The target is a bacterial BrnT family toxin.

Target sequence: MDFEWDEAKNEANRLKHGIDFADAVAIFQGPVVTWHDMRMSYGELREISIGAMANAVIVTLVHTDRSGRRRIISARRASRRERIVYETAL

Starting nanobody, numbered sequentially along the chain: QVQLQESGGGLVQPGGSLRLSCAASGLFFEYNMNGWFRQAPGKEREFVAMISPLGGDTDYADSVKGRFTISRDNGKNTVYLQMDSLKPEDTAVYYCAASEIVRVTGRGPSRGISWGQGTQVTVSS

The two are predicted to dock like this:
Amino acid sequence: MDFEWDEAKNEANRLKHGIDFADAVAIFQGPVVTWHDMRMSYGELREISIGAMANAVIVTLVHTDRSGRRRIISARRASRRERIVYETAL
Amino acid sequence: QVQLQESGGGLVQPGGSLRLSCAASGLFFEYNMNGWFRQAPGKEREFVAMISPLGGDTDYADSVKGRFTISRDNGKNTVYLQMDSLKPEDTAVYYCAASEIVRVTGRGPSRGISWGQGTQVTVSS
């Protein structure tokens, strides 16, 4: 799977959340749980995934398909409730 | 795919209230992301409200904040939209929506959003 992102957004995400998109995409190497994002309805269908990075931090990743490439939009640490969803949904 | 059926629409006066219900079939109801959308005549379908898996977070369109409340009852597999202080601009067909949880390795889900058939809400002048 090929990933892409806006480097300015990655830099902002790193400053705000302490997570680099290049590290966050590692979640797709293991189990993830995913939904379509209800809050985005115009022109771009976004998805929300929860998974573990290589360092075991559980992250929530917002992404979308762009012509067969996976565009990363944001990444943050999963909230306590999001971690529970990940752990119990199997 | 989850099946969704809305009910509770109707005609109401400005300032009135309605409660919409969305009965959901399928497994793992509490792990789904659920929402409400609406479509007024001649307009695109727009987001109204969502509730996260396990019911921890909600979000609303700015136009309905403070007036509408999304909730769900996992025991009844039902999502609700309580609509208070209704205005003529709330007139629309209201659609229940669900995104089923998908567990995969390596890729995002191939599933889309499931939609109900809609219920008409008319706020008459």

All structures and binding outcomes here are computer predictions, not measurements.

## Step 1: Along CDR3

With V102H, V104L and T105L, how would the binder compare with the starting design, our first template?

Prediction: Likely on par, so the template stays.

Binder positions 102 and 104 keep their backbone hydrogen bonds to target Thr34 and Val32, as suits a pairing that uses no side-chain atoms. Leu104 adds packing against Val32, and position 105 shifts from target Gly30 to Pro31, but binder Gly106 loses its backbone bond to target Phe28.

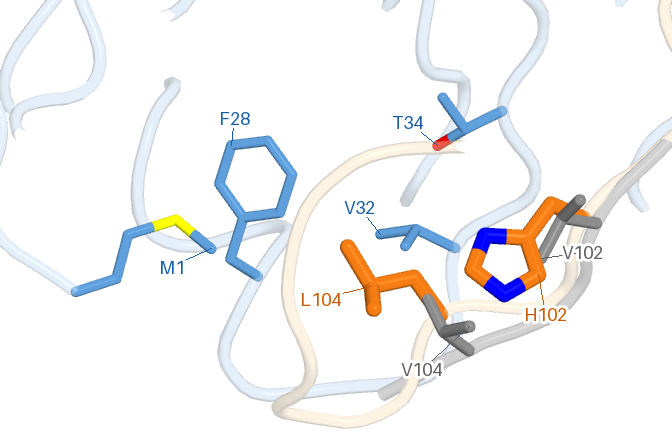
V104L and V102H near target Met1, Phe28, Val32 and Thr34, with old side chains gray, new ones orange and target residues blue. In every panel, a dashed line is a polar contact in that particular model; only those that persist from model to model count as bonds in the text.

## Step 2: Three small residues

Do G35S, A97Q and S99N make a better binder?

Prediction: No, a far worse one.

In the template, Gly35 grazes target Met38, Ala97 rests against it, and Ser99 contacts target Trp35 while hydrogen-bonding to the His36 backbone. The variant cannot be placed reliably on the target. All three residues grow, so crowding is a plausible cause.

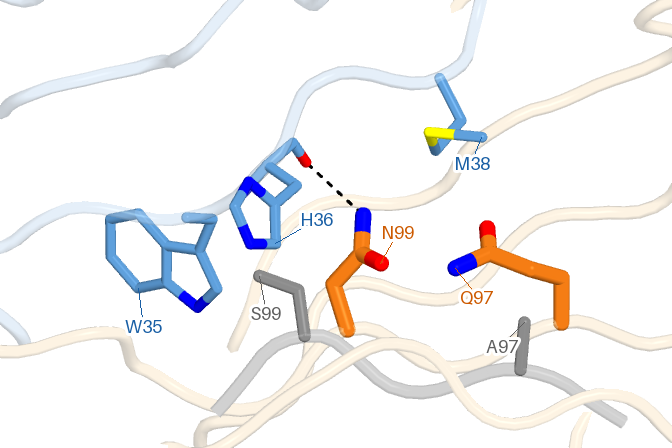
S99N and A97Q beside target Trp35, His36 and Met38.

## Step 3: The middle of CDR3

Do T105L and P109S affect binding?

Prediction: They don't appear to, and neither is kept.

Leu105 reaches target Pro31 as well as Gly30. Ser109 brushes target Thr34 and Glu47, where proline has no lasting contact. Binder Ser110 gains contact with target Trp35 and a backbone hydrogen bond to Glu47, while binder Arg111 loses its backbone bond to target His36. These changes may cancel out.

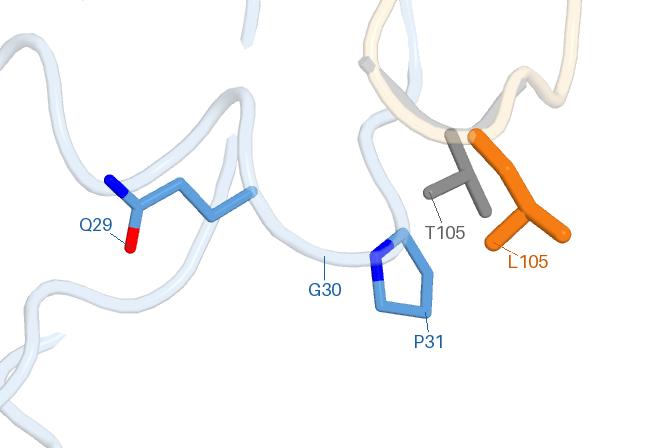
T105L beside target Gln29, Gly30 and Pro31.

## Step 4: Positions 109 and 110

How would a binder carrying P109R and S110A fare?

Prediction: Likely better, and it becomes the template.

Neither old residue holds a steady contact. Arg109 forms salt bridges with target Glu47 and Asp65, despite lying near the positive Arg70. Ala110 nestles against target Thr34, Trp35, His36 and Glu47, with a backbone hydrogen bond to Glu47. Charge pairing, the close fit of a small side chain, or both could explain the gain.

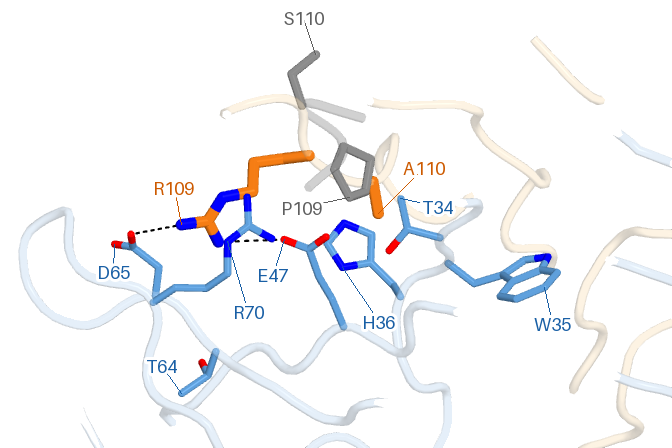
P109R and S110A among target Thr34, Trp35, His36, Glu47, Asp65 and Arg70.

## Step 5: An acid and an aromatic

Do S99D and R103Y improve the binder?

Prediction: No, it is much worse.

Asp99 keeps serine's contacts and adds a hydrogen bond to target His36. Tyr103 keeps arginine's contact with target Leu90 and adds Pro31. Elsewhere, binder Tyr31 trades its hydrogen bond to target Thr88 for packing, and binder Met33 and Val104 lose some contact. This hardly explains so large a drop, though partly burying a charge at 99 may be costly.

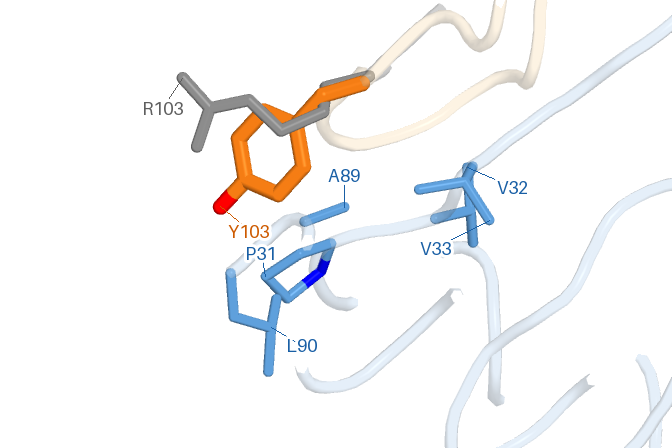
R103Y near target Pro31, Val33, Ala89 and Leu90.

## Step 6: CDR2 and position 109

Do L54G, G56D and R109K change binding?

Prediction: They seem to weaken it.

Gly54 gives up leucine's hydrophobic contacts with target Ile84 and Val85. Asp56 hydrogen-bonds to target Ser79 and leans on Arg81, replacing a backbone bond to that arginine. Lys109, though still positive, makes neither salt bridge, and binder Ala110 loses its bond to target Glu47. Losses in either loop could be responsible.

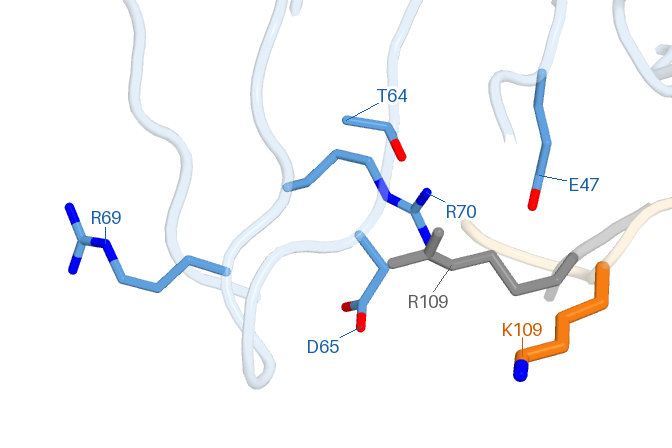
R109K near target Glu47, Asp65 and Arg70.

## Step 7: CDR1 and position 103

With M33I, N34M and R103I, how would the binder compare with the template?

Prediction: Likely better, and all three carry forward.

Position 33 stays against target Trp35 and exchanges Ile48 for Met38. Binder Met34, like the asparagine before it, only grazes target Met38. Position 103 moves from target Leu90 to Ala89. Branched nonpolar side chains plausibly suit these hydrophobic patches, but no single substitution can be credited.

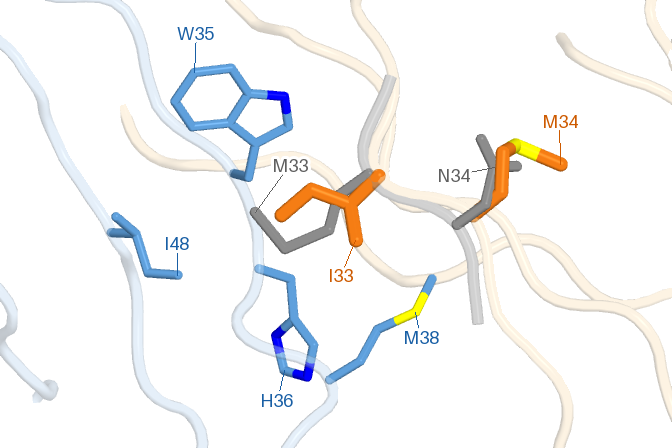
M33I and N34M beside target Trp35, His36, Met38 and Ile48.

## Step 8: Two acids in CDR3

Do I103E and T105D give a better binder?

Prediction: No, a worse one.

Glu103 lies against target Leu90 instead of Ala89, while Asp105, like threonine, only skims the area around target Gly30. Neither acid finds a salt bridge, so the cost of bringing charges to a largely nonpolar surface may go unpaid.

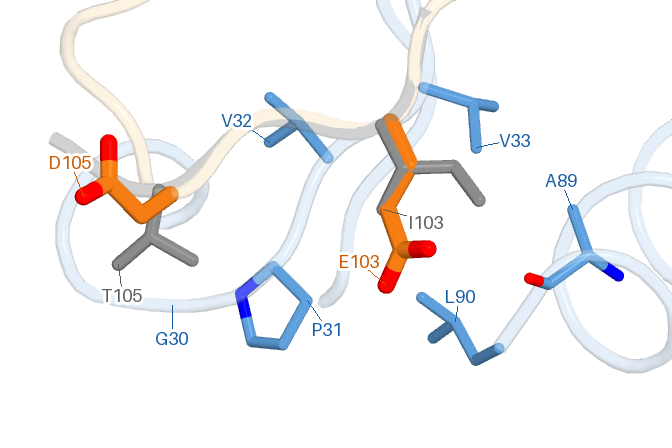
I103E and T105D near target Gly30, Pro31, Ala89 and Leu90.

## Step 9: The start of CDR3

Is binding affected by A97M and E100P?

Prediction: Apparently so, as it weakens.

Met97 touches target Met38 as alanine does, and Pro100 is as peripheral as glutamate. However, binder Tyr31 loses its backbone bond to target Trp35 and its contacts with Val85 and Thr88. Added bulk or proline's rigidity may displace CDR1, outweighing the packing gained elsewhere.

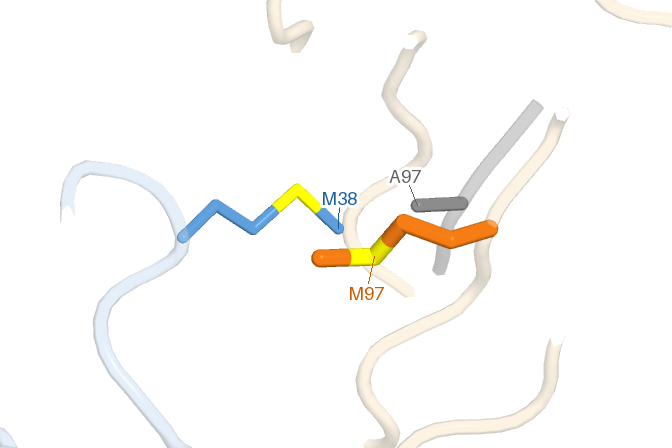
A97M beside target Met38.

## Step 10: Positions 54 and 99

How would the binder fare with L54I and S99Y?

Prediction: Likely far worse than the template.

No dependable bound structure emerges. In the template, Leu54 meets target Arg81 and Val85, and Ser99 fits against target Trp35 and His36. A tyrosine ring may not fit there. This echoes steps 2 and 5, though none changes Ser99 alone.

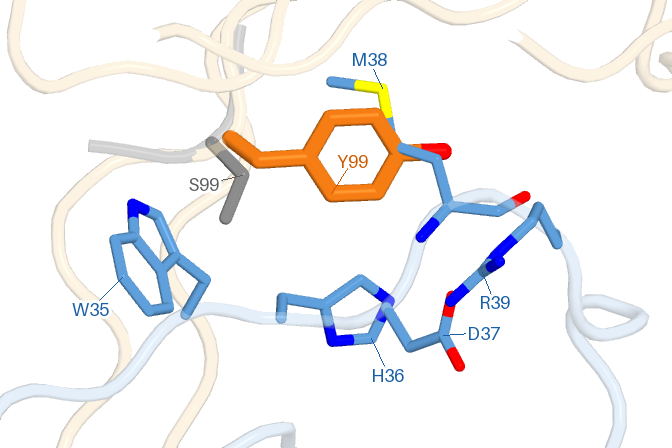
S99Y, overlaid on the template's pose, near target Trp35, His36 and Met38.

## Step 11: Glycine and proline

Do V104G and R109P make the binder better?

Prediction: No, it is about the same, and the template stays.

Gly104 loses valine's packing but keeps the backbone bond to target Val32. Pro109 gives up the salt bridges, while binder Tyr31 and Pro53 gain contacts on the target helix at Val85, Thr88 and Ala89. Either these compensate, or Arg109 matters less than its contacts suggest.

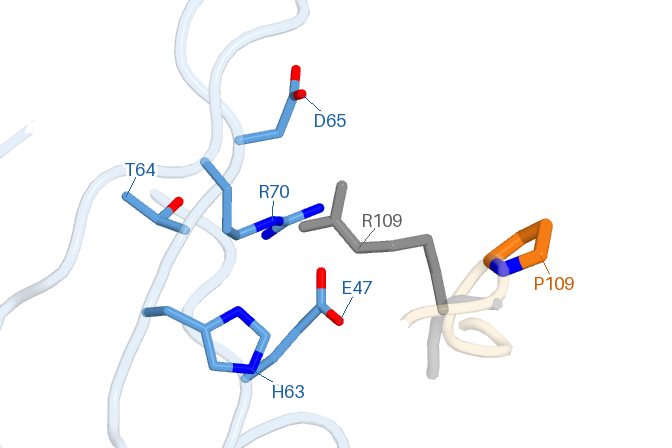
R109P near target Glu47, Asp65 and Arg70.

## Step 12: Positions 32 and 109

Do N32M and R109E alter binding?

Prediction: Yes, it appears weaker.

Binder position 32 only brushes target Trp35 either way. Glu109 loses the salt bridges and brings a negative charge near target Glu47, which may repel it. Binder Ala110 also loses its backbone bond to Glu47, as in step 6 but not step 11, hinting that this bond matters in the template.

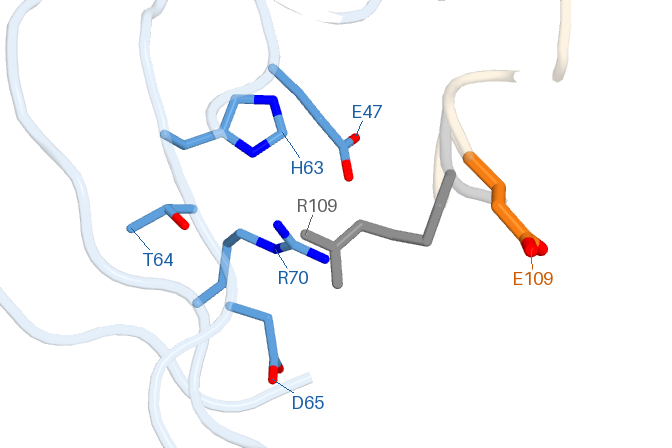
R109E near target Glu47, Asp65 and Arg70.

## Step 13: Positions 54 and 111

Were the binder to carry L54F and R111N, how would it do?

Prediction: Likely worse than the template.

Phe54 keeps leucine's contact with target Val85 but loses Arg81. Asn111 gains a backbone hydrogen bond to target His36, which arginine only grazes. The rigid ring may fit the helix less well, but the contacts do not clearly explain the decline.

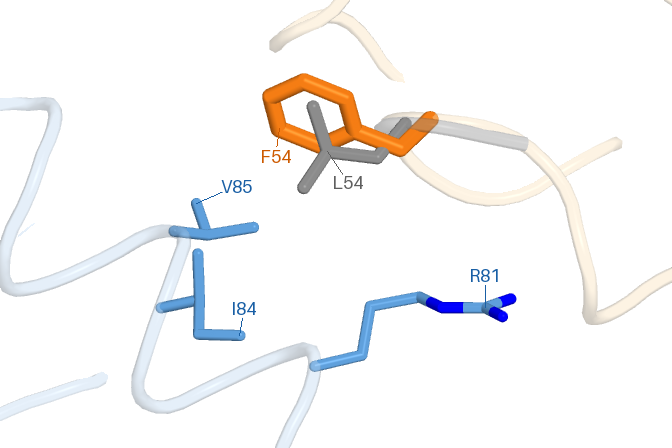
L54F beside target Arg81, Ile84 and Val85.

## Step 14: Serine and lysine

Do V104S and R111K improve the binder?

Prediction: Yes, and both join the template.

Ser104 keeps the backbone bond to target Val32 without valine's packing, and Lys111, like arginine, scarcely reaches target His36. Binder Tyr31 gains a hydrogen bond to target Thr88 and contact with Ala89, while binder Pro53 meets target Val85. Step 11 shows the same gains without improving, so the cause remains unclear.

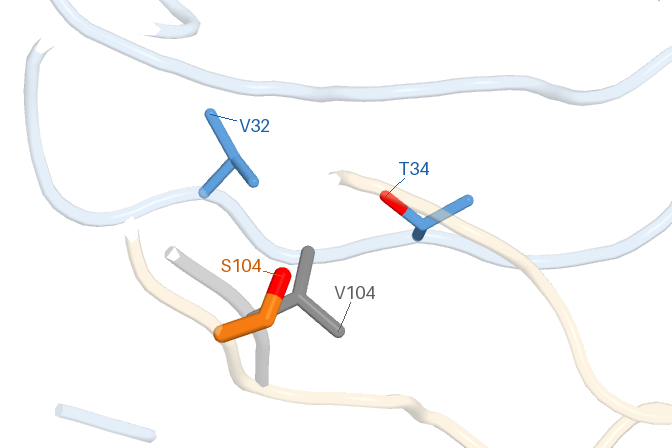
V104S beside target Val32 and Thr34.

## Step 15: Positions 54, 98 and 104

Do L54G, A98P and S104H influence binding?

Prediction: They seem to weaken it greatly.

The variant has no trustworthy placement. In the template, Leu54 touches target Val85, Ala98 skims target Met38, and Ser104 pairs with target Val32. Since position 104 accepts leucine, glycine and serine in other variants, lost packing at 54 or a proline-distorted backbone seems the likelier cause, though histidine may contribute.

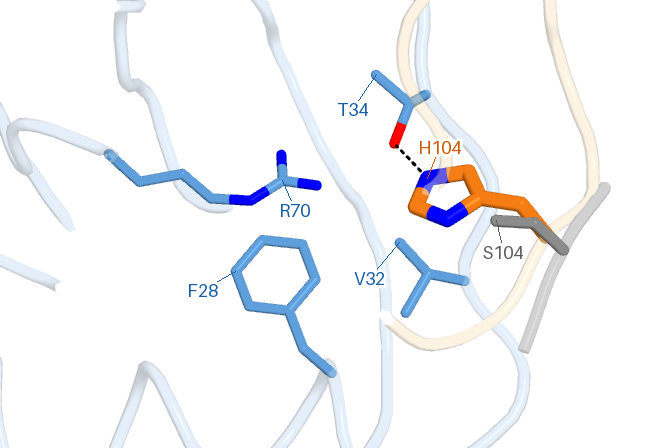
S104H near target Phe28, Val32, Thr34 and Arg70.

## Step 16: Two rings in CDR3

How would a binder with G108Y and I113H compare with the template?

Prediction: Likely worse.

Tyr108 spreads across target Met1, Phe28, Thr34, Glu47, His63 and Arg70, trading glycine's backbone bond to Thr34 for a hydrogen bond to Glu47. His113 retains isoleucine's contacts with target His36 and Met38 but is more polar. Binder Ala97, Arg107 and Ala110 lose contacts, so the new rings may disturb more than they add.

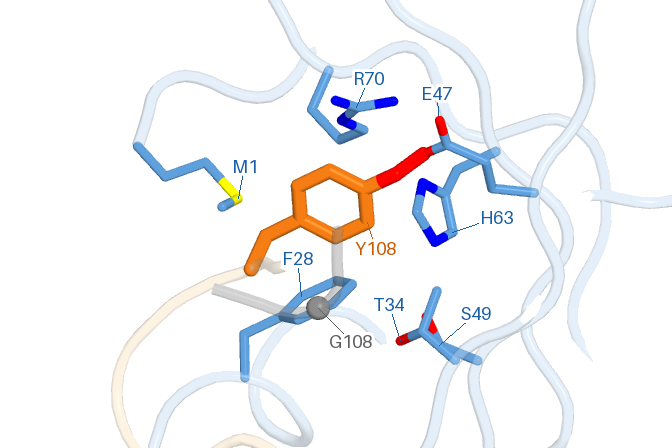
G108Y among target Met1, Phe28, Thr34, Glu47, His63 and Arg70.

## What the predictions favor

The best design is the template from step 14, predicted to bind far better than the start. It carries M33I, N34M, R103I, V104S, P109R, S110A and R111K.

Final sequence: QVQLQESGGGLVQPGGSLRLSCAASGLFFEYNIMGWFRQAPGKEREFVAMISPLGGDTDYADSVKGRFTISRDNGKNTVYLQMDSLKPEDTAVYYCAASEIVISTGRGRAKGISWGQGTQVTVSS

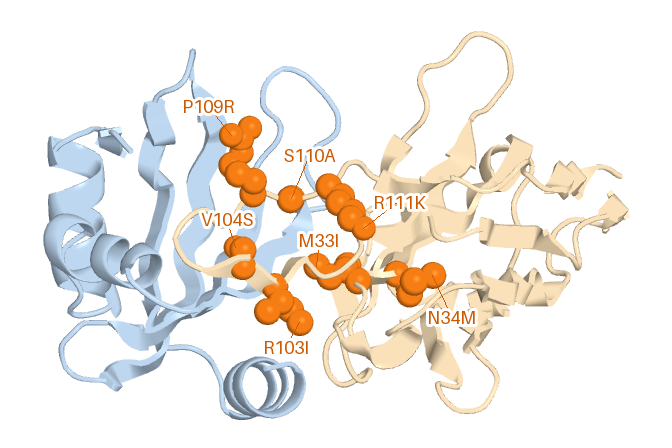
The final complex, with the target pale blue, the binder pale orange and side chains that differ from the start as orange spheres.

The predictions favor nonpolar cover for target Trp35 and Met38, supplied by binder Ile33, Phe37, Pro53, Ala97, Ile101 and Ile113. Binder Tyr31, Leu54 and Ile103 rest on the target helix, and binder Asp59 forms a salt bridge with target Arg39. Binder positions 102, 104 and 106 pair through their backbones with target Thr34, Val32 and Phe28, leaving some side-chain freedom at 102 and 104.

Near target Glu47, the favored binder pair is Arg109 with a small Ala110, though the arginine appears replaceable by proline. Small residues also look safest at binder positions 97, 99 and 108, especially serine at 99.

Judging from combined substitutions only, the predictions disfavor acids at binder positions 99, 103, 105 and 109, proline at 98 or 100, and replacing Leu54.